The starting design was a nanobody modelled with all three CDR loops against a bacterial Fe2OG dioxygenase domain-containing protein. All structures and outcomes described here were computed, and none has been tested experimentally.

Target: MASALSACGRGRSLAERLAEAEVFSRPPDQLIVHEYEPGQGISAHVDAPAFGSVIASLSLGSAVEVELRWRELRVQRLIAPGSLLILSGLARSRFTHAIPARKSDPLPEGGRQQRGRRVSLTFRTVTR

Starting design: QVQLQESGGGLVQPGGSLRLSCAASGRTSKIDPMGWFRQAPGKGREFVASINWLLDSTDYTDSVKGRFTISRDNAKNTMYLQMNNLKPEDTATYYCARAEDPSARFTESTVDHWGQGTQVTVSS

Folding the sequences together gives this model.
Amino acid sequence: MASALSACGRGRSLAERLAEAEVFSRPPDQLIVHEYEPGQGISAHVDAPAFGSVIASLSLGSAVEVELRWRELRVQRLIAPGSLLILSGLARSRFTHAIPARKSDPLPEGGRQQRGRRVSLTFRTVTR
Amino acid sequence: QVQLQESGGGLVQPGGSLRLSCAASGRTSKIDPMGWFRQAPGKGREFVASINWLLDSTDYTDSVKGRFTISRDNAKNTMYLQMNNLKPEDTATYYCARAEDPSARFTESTVDHWGQGTQVTVSS
Repeated sequence: MASALSACGRGRSLAERLAEAEVFSRPPDQLIVHEYEPGQGISAHVDAPAFGSVIASLSLGSAVEVELRWRELRVQRLIAPGSLLILSGLARSRFTHAIPARKSDPLPEGGRQQRGRRVSLTFRTVTR
Repeated sequence: QVQLQESGGGLVQPGGSLRLSCAASGRTSKIDPMGWFRQAPGKGREFVASINWLLDSTDYTDSVKGRFTISRDNAKNTMYLQMNNLKPEDTATYYCARAEDPSARFTESTVDHWGQGTQVTVSS
């Protein structure tokens, strides 16, 4: 948090903007940066209960498919570069989320979209 | 229940400037993608500009780069399009546009809410 503020108070950090937009009730206090090359993914998981009820992930660079699963329910979403994925409610607490380890993703209209280099910025709060 | 209201259109000579405003009301979210489209008579609606609310990064169609500037004022829940060095080919109805899905690419097909439009006419 300290490095997100200038000494002069100019400009608002991404964390502050997320709170101003009411994505979080207060500025998130953890930021995780991940870099992905084509073919890389992340296994299905639910983020630890020590983190708050909302997780927001800003995607940069390339589109990628995220897969959410809970029991027999399966949801797939193509996440655009420059976009924000918000996990709350059941999507945060029950559904696992994953990025399949592959180099391309199916498009809803048919065909496939090749992956490029992607960076995600994941914001969370730490509960006590 | 989102309502978008454009203003600031009008008649201007080539080389002139106009500033369009889009005031949003109703149930709106600051994270919703927003931007401008335009439609000339007899043509399809085309993308003009968009602004990413979180990054403040902007995107423009090639024909307006360097002449148009999109911006927003979160306190007033208003988006602007400053149009400089206007040309006859900029003549069109300009539409404010808002999408509800912040994870999707901002395109005409992903826009959920349109304003009524404001006319811009560039003529000598």

Residues are numbered sequentially along each chain, without an antibody numbering scheme. In CDR1, K30 and I31 lay against the target's A21 and V23. CDR2 covered a helix and the strands beside it: W53 met the target's L18 and A21, L54 sat among L14, R17, L18 and L58, and L55 also reached L58. The binder's N52 hydrogen-bonded to the backbone of target G82, and D56 formed a salt bridge with target R17, which also had the like-charged framework residue R72 nearby. In CDR3, D101 paired with the target's R77, while P102 and S103 made main-chain hydrogen bonds to its L84 and A80.

Each round tested a substitution in the reference, meaning the best design up to that point.

Round 1 introduced S29R in CDR1, where the serine had no stable contact with the target. The predicted effect was positive, and this variant became the reference. The arginine found no steady partner either, but the binder's W53 gained a backbone hydrogen bond to target R17 and packing against E20. The benefit may have been indirect, through the way the loops settled on the helix.

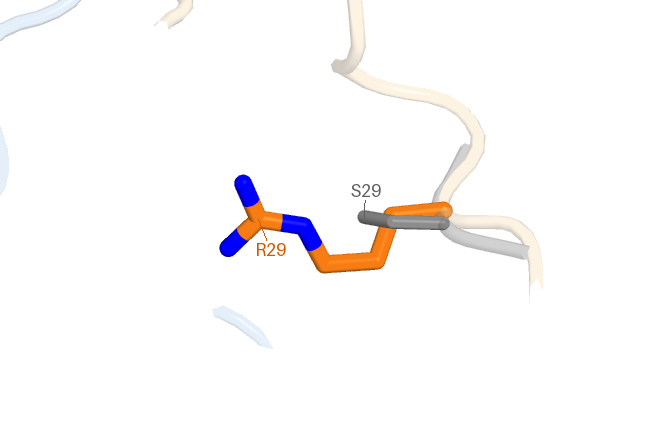
S29R, with the old side chain in gray and the new one in orange; target residues, blue in these close-ups, are too distant to appear here. Only one of the repeated predictions is pictured each time, with dashes for its possible hydrogen bonds; the description keeps to bonds found in a majority of the models.

In round 2, P102K replaced a CDR3 proline that rested against target L84 and shared a main-chain hydrogen bond with it. This had a negative predicted effect and was not kept. Lysine preserved the bond but not the packing. Although the binder's I31 picked up target A21, W53 lost its contacts with E20 and A21 and its bond to R17. A long, charged side chain probably suited the nonpolar surface of L84 less well than the compact ring.

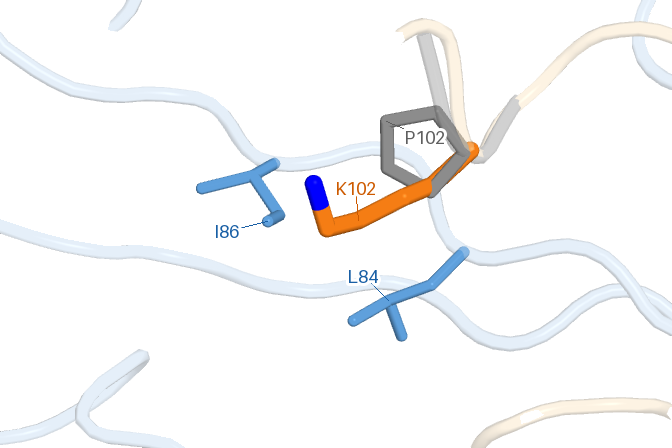
P102K beside target L84 and I86.

Round 3 tested L54V in CDR2. The leucine lay against the target's L14, L18 and L84, with its backbone bonded to R17. The prediction was negative. Valine kept that bond and touched R17 and L18, but no longer reached L14 or L84. The binder's L55 gained target S83, while K30 lost a salt bridge to target E20, N52 its bond to G82, and W53 its packing on R17. Being a carbon shorter, valine likely underfilled this cluster of leucines.

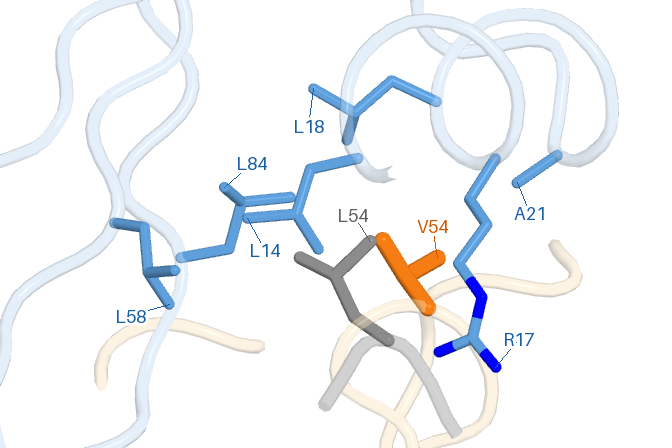
L54V among target L14, R17, L18, A21, L58 and L84.

Next door, the binder's L55 contacted target L58 and G82, and round 4 changed it with L55K. The predicted effect was strongly negative, and the nanobody could no longer be placed reliably. With no new contacts to inspect, a plausible explanation is that lysine brought a charge onto a nonpolar patch, close to the target's already positive R17.

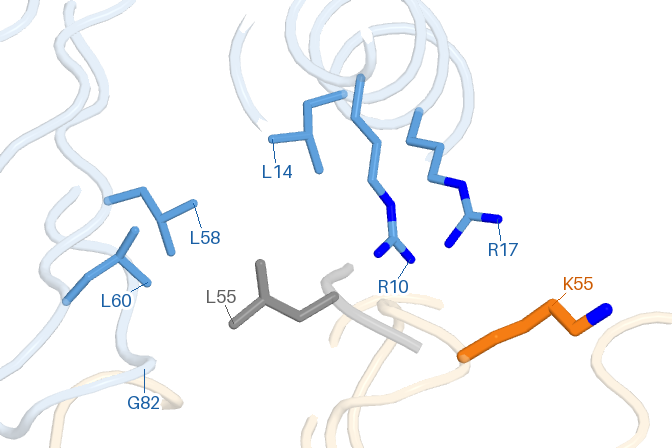
L55K laid onto the reference pose, with target R10, L14, R17, L58, L60 and G82.

Round 5 returned to the CDR2 leucine nestled against target L14, L18 and L84, this time with L54Y. A large negative effect was predicted, with no dependable binding mode. The rigid ring and its hydroxyl may have been too much for the space. Taken with the valine result, this suggested a site that is selective for size and shape as well as hydrophobicity.

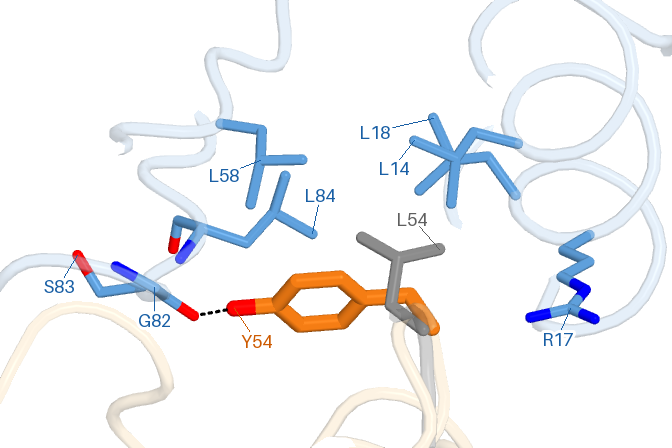
L54Y with target L14, R17, L18, L58, G82, S83 and L84.

W53D, in round 6, altered the CDR2 tryptophan that lay across target R17, E20 and A21 and made a backbone hydrogen bond to R17. Its predicted effect was sharply negative, leaving the complex without a well-defined arrangement. Aspartate could in principle pair with R17, but it offers little of the indole's broad surface and would put a negative charge near E20. Either drawback could have contributed.

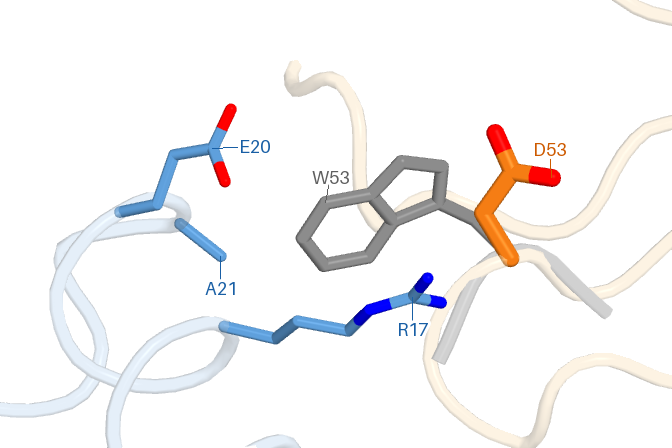
W53D superimposed on the reference pose, next to target R17, E20 and A21.

Round 7 made S103E in CDR3. The serine's backbone was hydrogen-bonded to target A80, S83 and L84, and the residue also touched L85. Here the predicted effect was heavily negative, and no trustworthy pose emerged. Such main-chain bonding requires a close approach, which likely left little room for a longer, charged side chain, even with the target's R77 nearby.

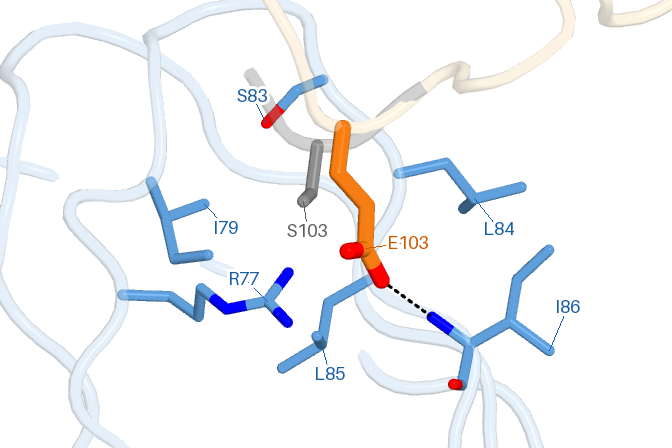
S103E with target R77, I79, S83, L84, L85 and I86.

Round 8 tried P102T, again replacing the proline that packed and bonded against target L84. The effect was predicted to be positive, so the reference now carried S29R+P102T. Threonine retained both interactions and added a side-chain hydrogen bond to the backbone of L84. Its short side chain seemed to suit the edge of this strand, offering a hydroxyl for the main chain and a methyl group for nonpolar contact.

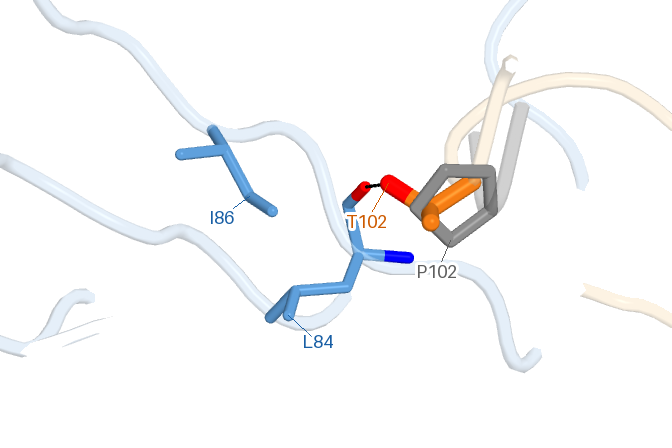
P102T next to target L84 and I86.

In round 9, T102W exchanged that threonine, with its packing and hydrogen bonds at target L84, for the largest side chain. The predicted effect proved very negative: the binder had no convincing placement. An indole probably could not fit while the two backbones stayed close enough to pair, and it also removed the hydroxyl.

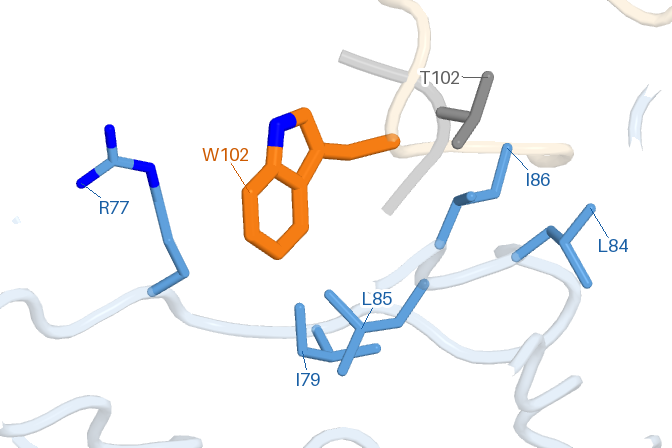
T102W with target R77, I79, L84, L85 and I86.

Round 10 revisited CDR1 with R29N, at an arginine that only grazed target I86. The outcome was a large negative predicted effect. Asparagine made no lasting contact, and the salt bridge between binder K30 and target E20 disappeared. Arginine had now outperformed both serine and asparagine, perhaps through its charge or its influence on the loop, but the direct contacts did not explain so large a difference.

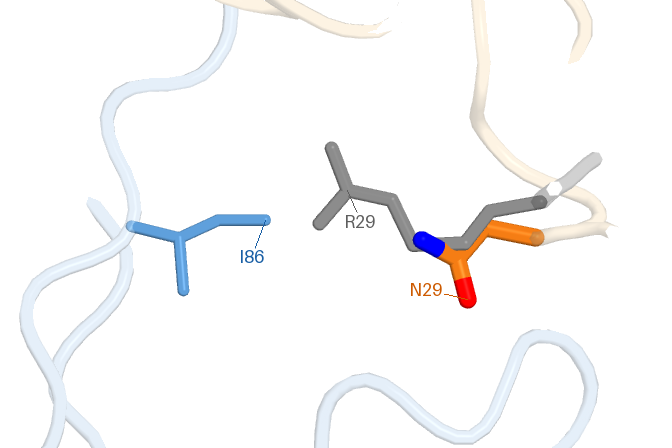
R29N near target I86.

I31P followed in round 11, at a CDR1 isoleucine in contact with target V23 and L84. The predicted effect was negative. Proline kept V23 but traded L84 for A21. In CDR2, W53 gained target L18 and L54 gained L58, yet W53 lost E20 and its bond to R17, and the K30 salt bridge to target E20 broke. The shorter, more constrained residue may have shifted how both loops met the helix.

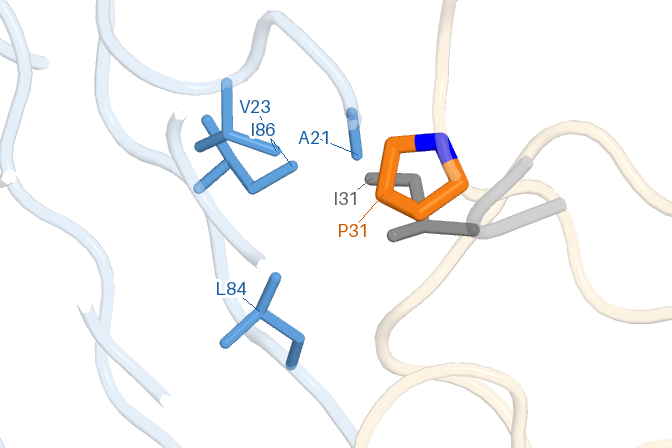
I31P with target A21, V23, L84 and I86.

For round 12 the substitution was L55W, at the CDR2 leucine covering target L58 and G82. The prediction came out strongly negative. Tryptophan still touched L58 but not G82. The binder's K30 and W53 both lost contact with target E20, and L54 came away from L84. The extra bulk plausibly displaced its neighbours, so neither a large aromatic nor the earlier lysine could stand in for leucine.

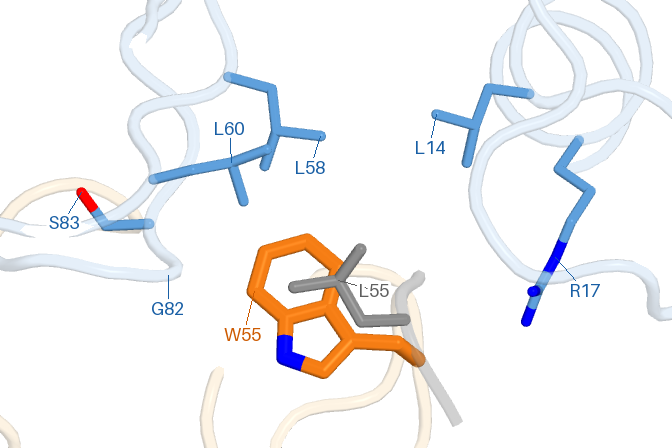
L55W with target L14, R17, L58, L60, G82 and S83.

Round 13 examined T102V, which put a methyl group in place of the threonine hydroxyl bonded to the backbone of target L84. The predicted effect was negative by a wide margin, and the docking became uncertain. Since the two residues are nearly the same shape, the hydroxyl was probably important. Proline had managed without one, possibly because its ring held the loop in a suitable conformation.

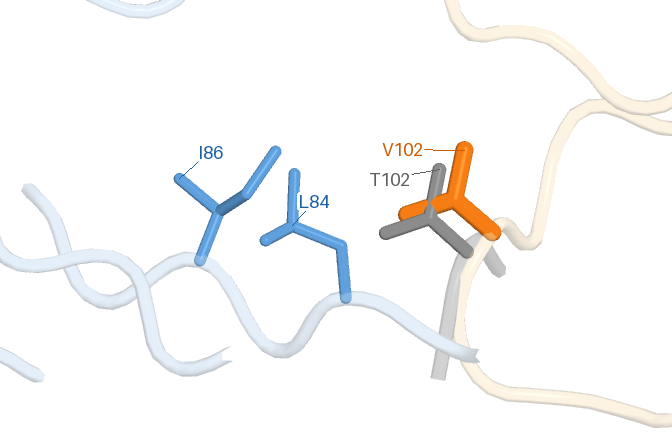
T102V beside target L84 and I86.

T102Q, in round 14, gave the same position against target L84 a longer polar side chain. A strongly negative effect was predicted. Glutamine nevertheless reproduced threonine's hydrogen bonds and packing, and the binder's S103 gained target I79. The losses were in CDR2, where W53 gave up target E20 and its bond to R17, and L54 stopped packing against R17. Making the same bond with a longer side chain may have moved the nanobody on the helix; the local contacts alone did not account for the result.

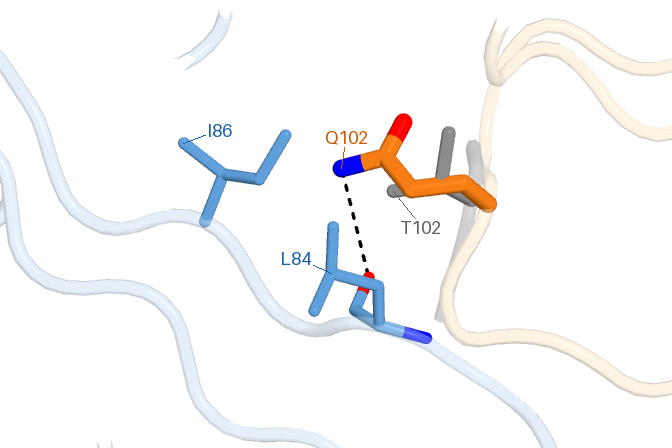
T102Q alongside target L84 and I86.

Round 15 took up R105Y in CDR3, where the arginine made only glancing contact with target A80. Its predicted effect was positive, and the reference became S29R+P102T+R105Y. Tyrosine lay against the target's A63, L78, A80 and P81 and hydrogen-bonded to Q113. A flat ring likely matched this nonpolar patch better than a flexible, charged chain, while its hydroxyl could serve a polar neighbour.

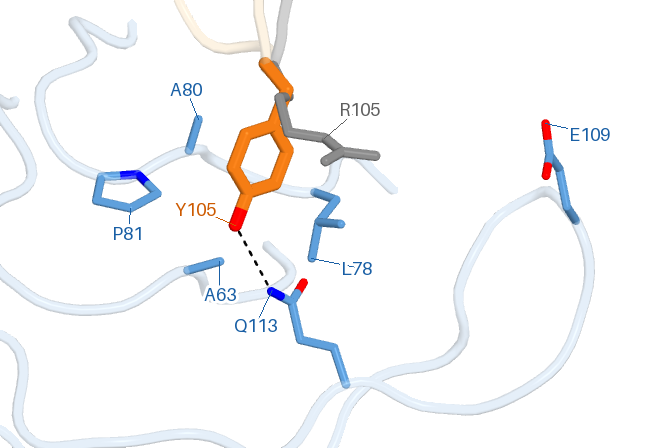
R105Y with target A63, L78, A80, P81, E109 and Q113.

Round 16 applied D101S to the CDR3 aspartate that formed a salt bridge with target R77. The predicted effect was markedly negative, with no reliable model of the bound state. Serine is shorter and uncharged, so loss of the ion pair was the likely cause, perhaps loosening the adjoining stretch of CDR3 as well.

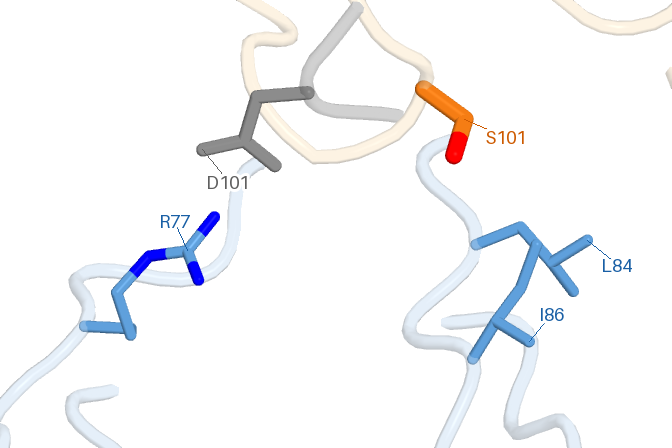
D101S placed on the reference pose, with target R77, L84 and I86.

In round 17, S103K replaced the serine that touched target L85 and bonded through its backbone to A80 and S83. This produced a large negative predicted effect, and the nanobody's position was left unresolved. Lysine may have been repelled by target R77, but glutamate had fared very poorly too. Limited room for a long, charged side chain was the simpler explanation for both.

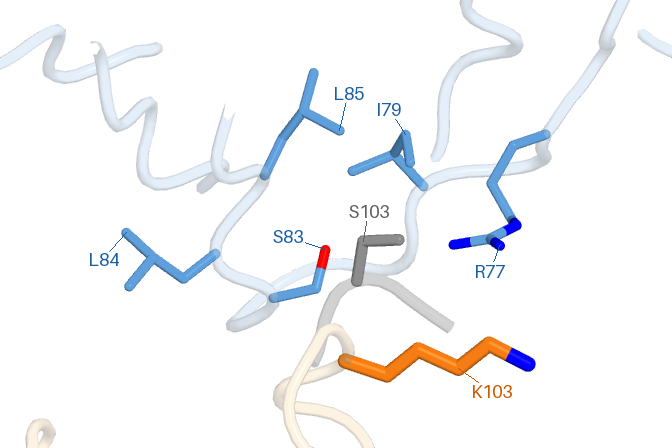
S103K with target R77, I79, S83, L84 and L85.

The best design overall was S29R+P102T+R105Y. Against the starting design, the combined predicted effect was strongly positive, and the interface was modelled with confidence.

Final design: QVQLQESGGGLVQPGGSLRLSCAASGRTRKIDPMGWFRQAPGKGREFVASINWLLDSTDYTDSVKGRFTISRDNAKNTMYLQMNNLKPEDTATYYCARAEDTSAYFTESTVDHWGQGTQVTVSS

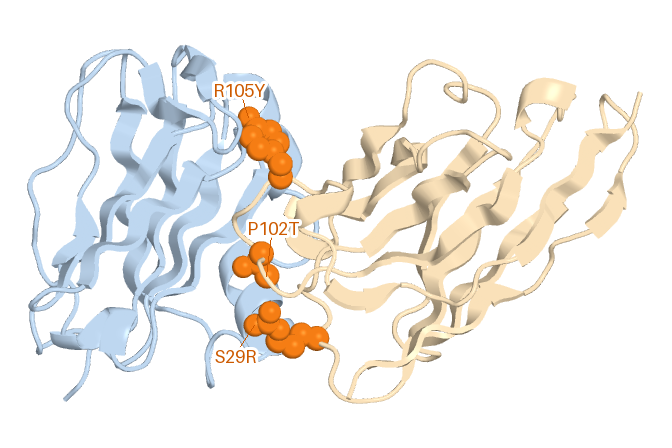
The final complex, with the target in pale blue, the binder in pale orange and the side chains that differ from the start as orange spheres.

On the helical side of the site, the predictions favored a closely fitted hydrophobic surface. The binder's W53 supplied a broad ring over target R17, E20 and A21, while L54 and L55 provided medium-sized aliphatic side chains for the patch around L14, L18, L58 and L84. Isoleucine was preferred to proline at binder position 31, against target V23, and arginine did best at 29 for reasons that remained unclear. The binder's K30 and D56 paired with target E20 and R17, and N52 bonded to G82, though these positions were never varied.

Along the strands, the predictions favored an acidic residue at binder position 101 facing target R77, threonine at 102 bonded to the backbone of L84, and a small serine at 103 that let the main chains meet. Tyrosine at 105 extended the interface over the target's L78, A80 and P81 to Q113. The modelled results argued against charge at binder positions 53, 55 and 103, large aromatics at 54, 55 and 102, shortening L54, removing the charge at 101, and replacing T102 with either a longer side chain or a nonpolar one of the same shape.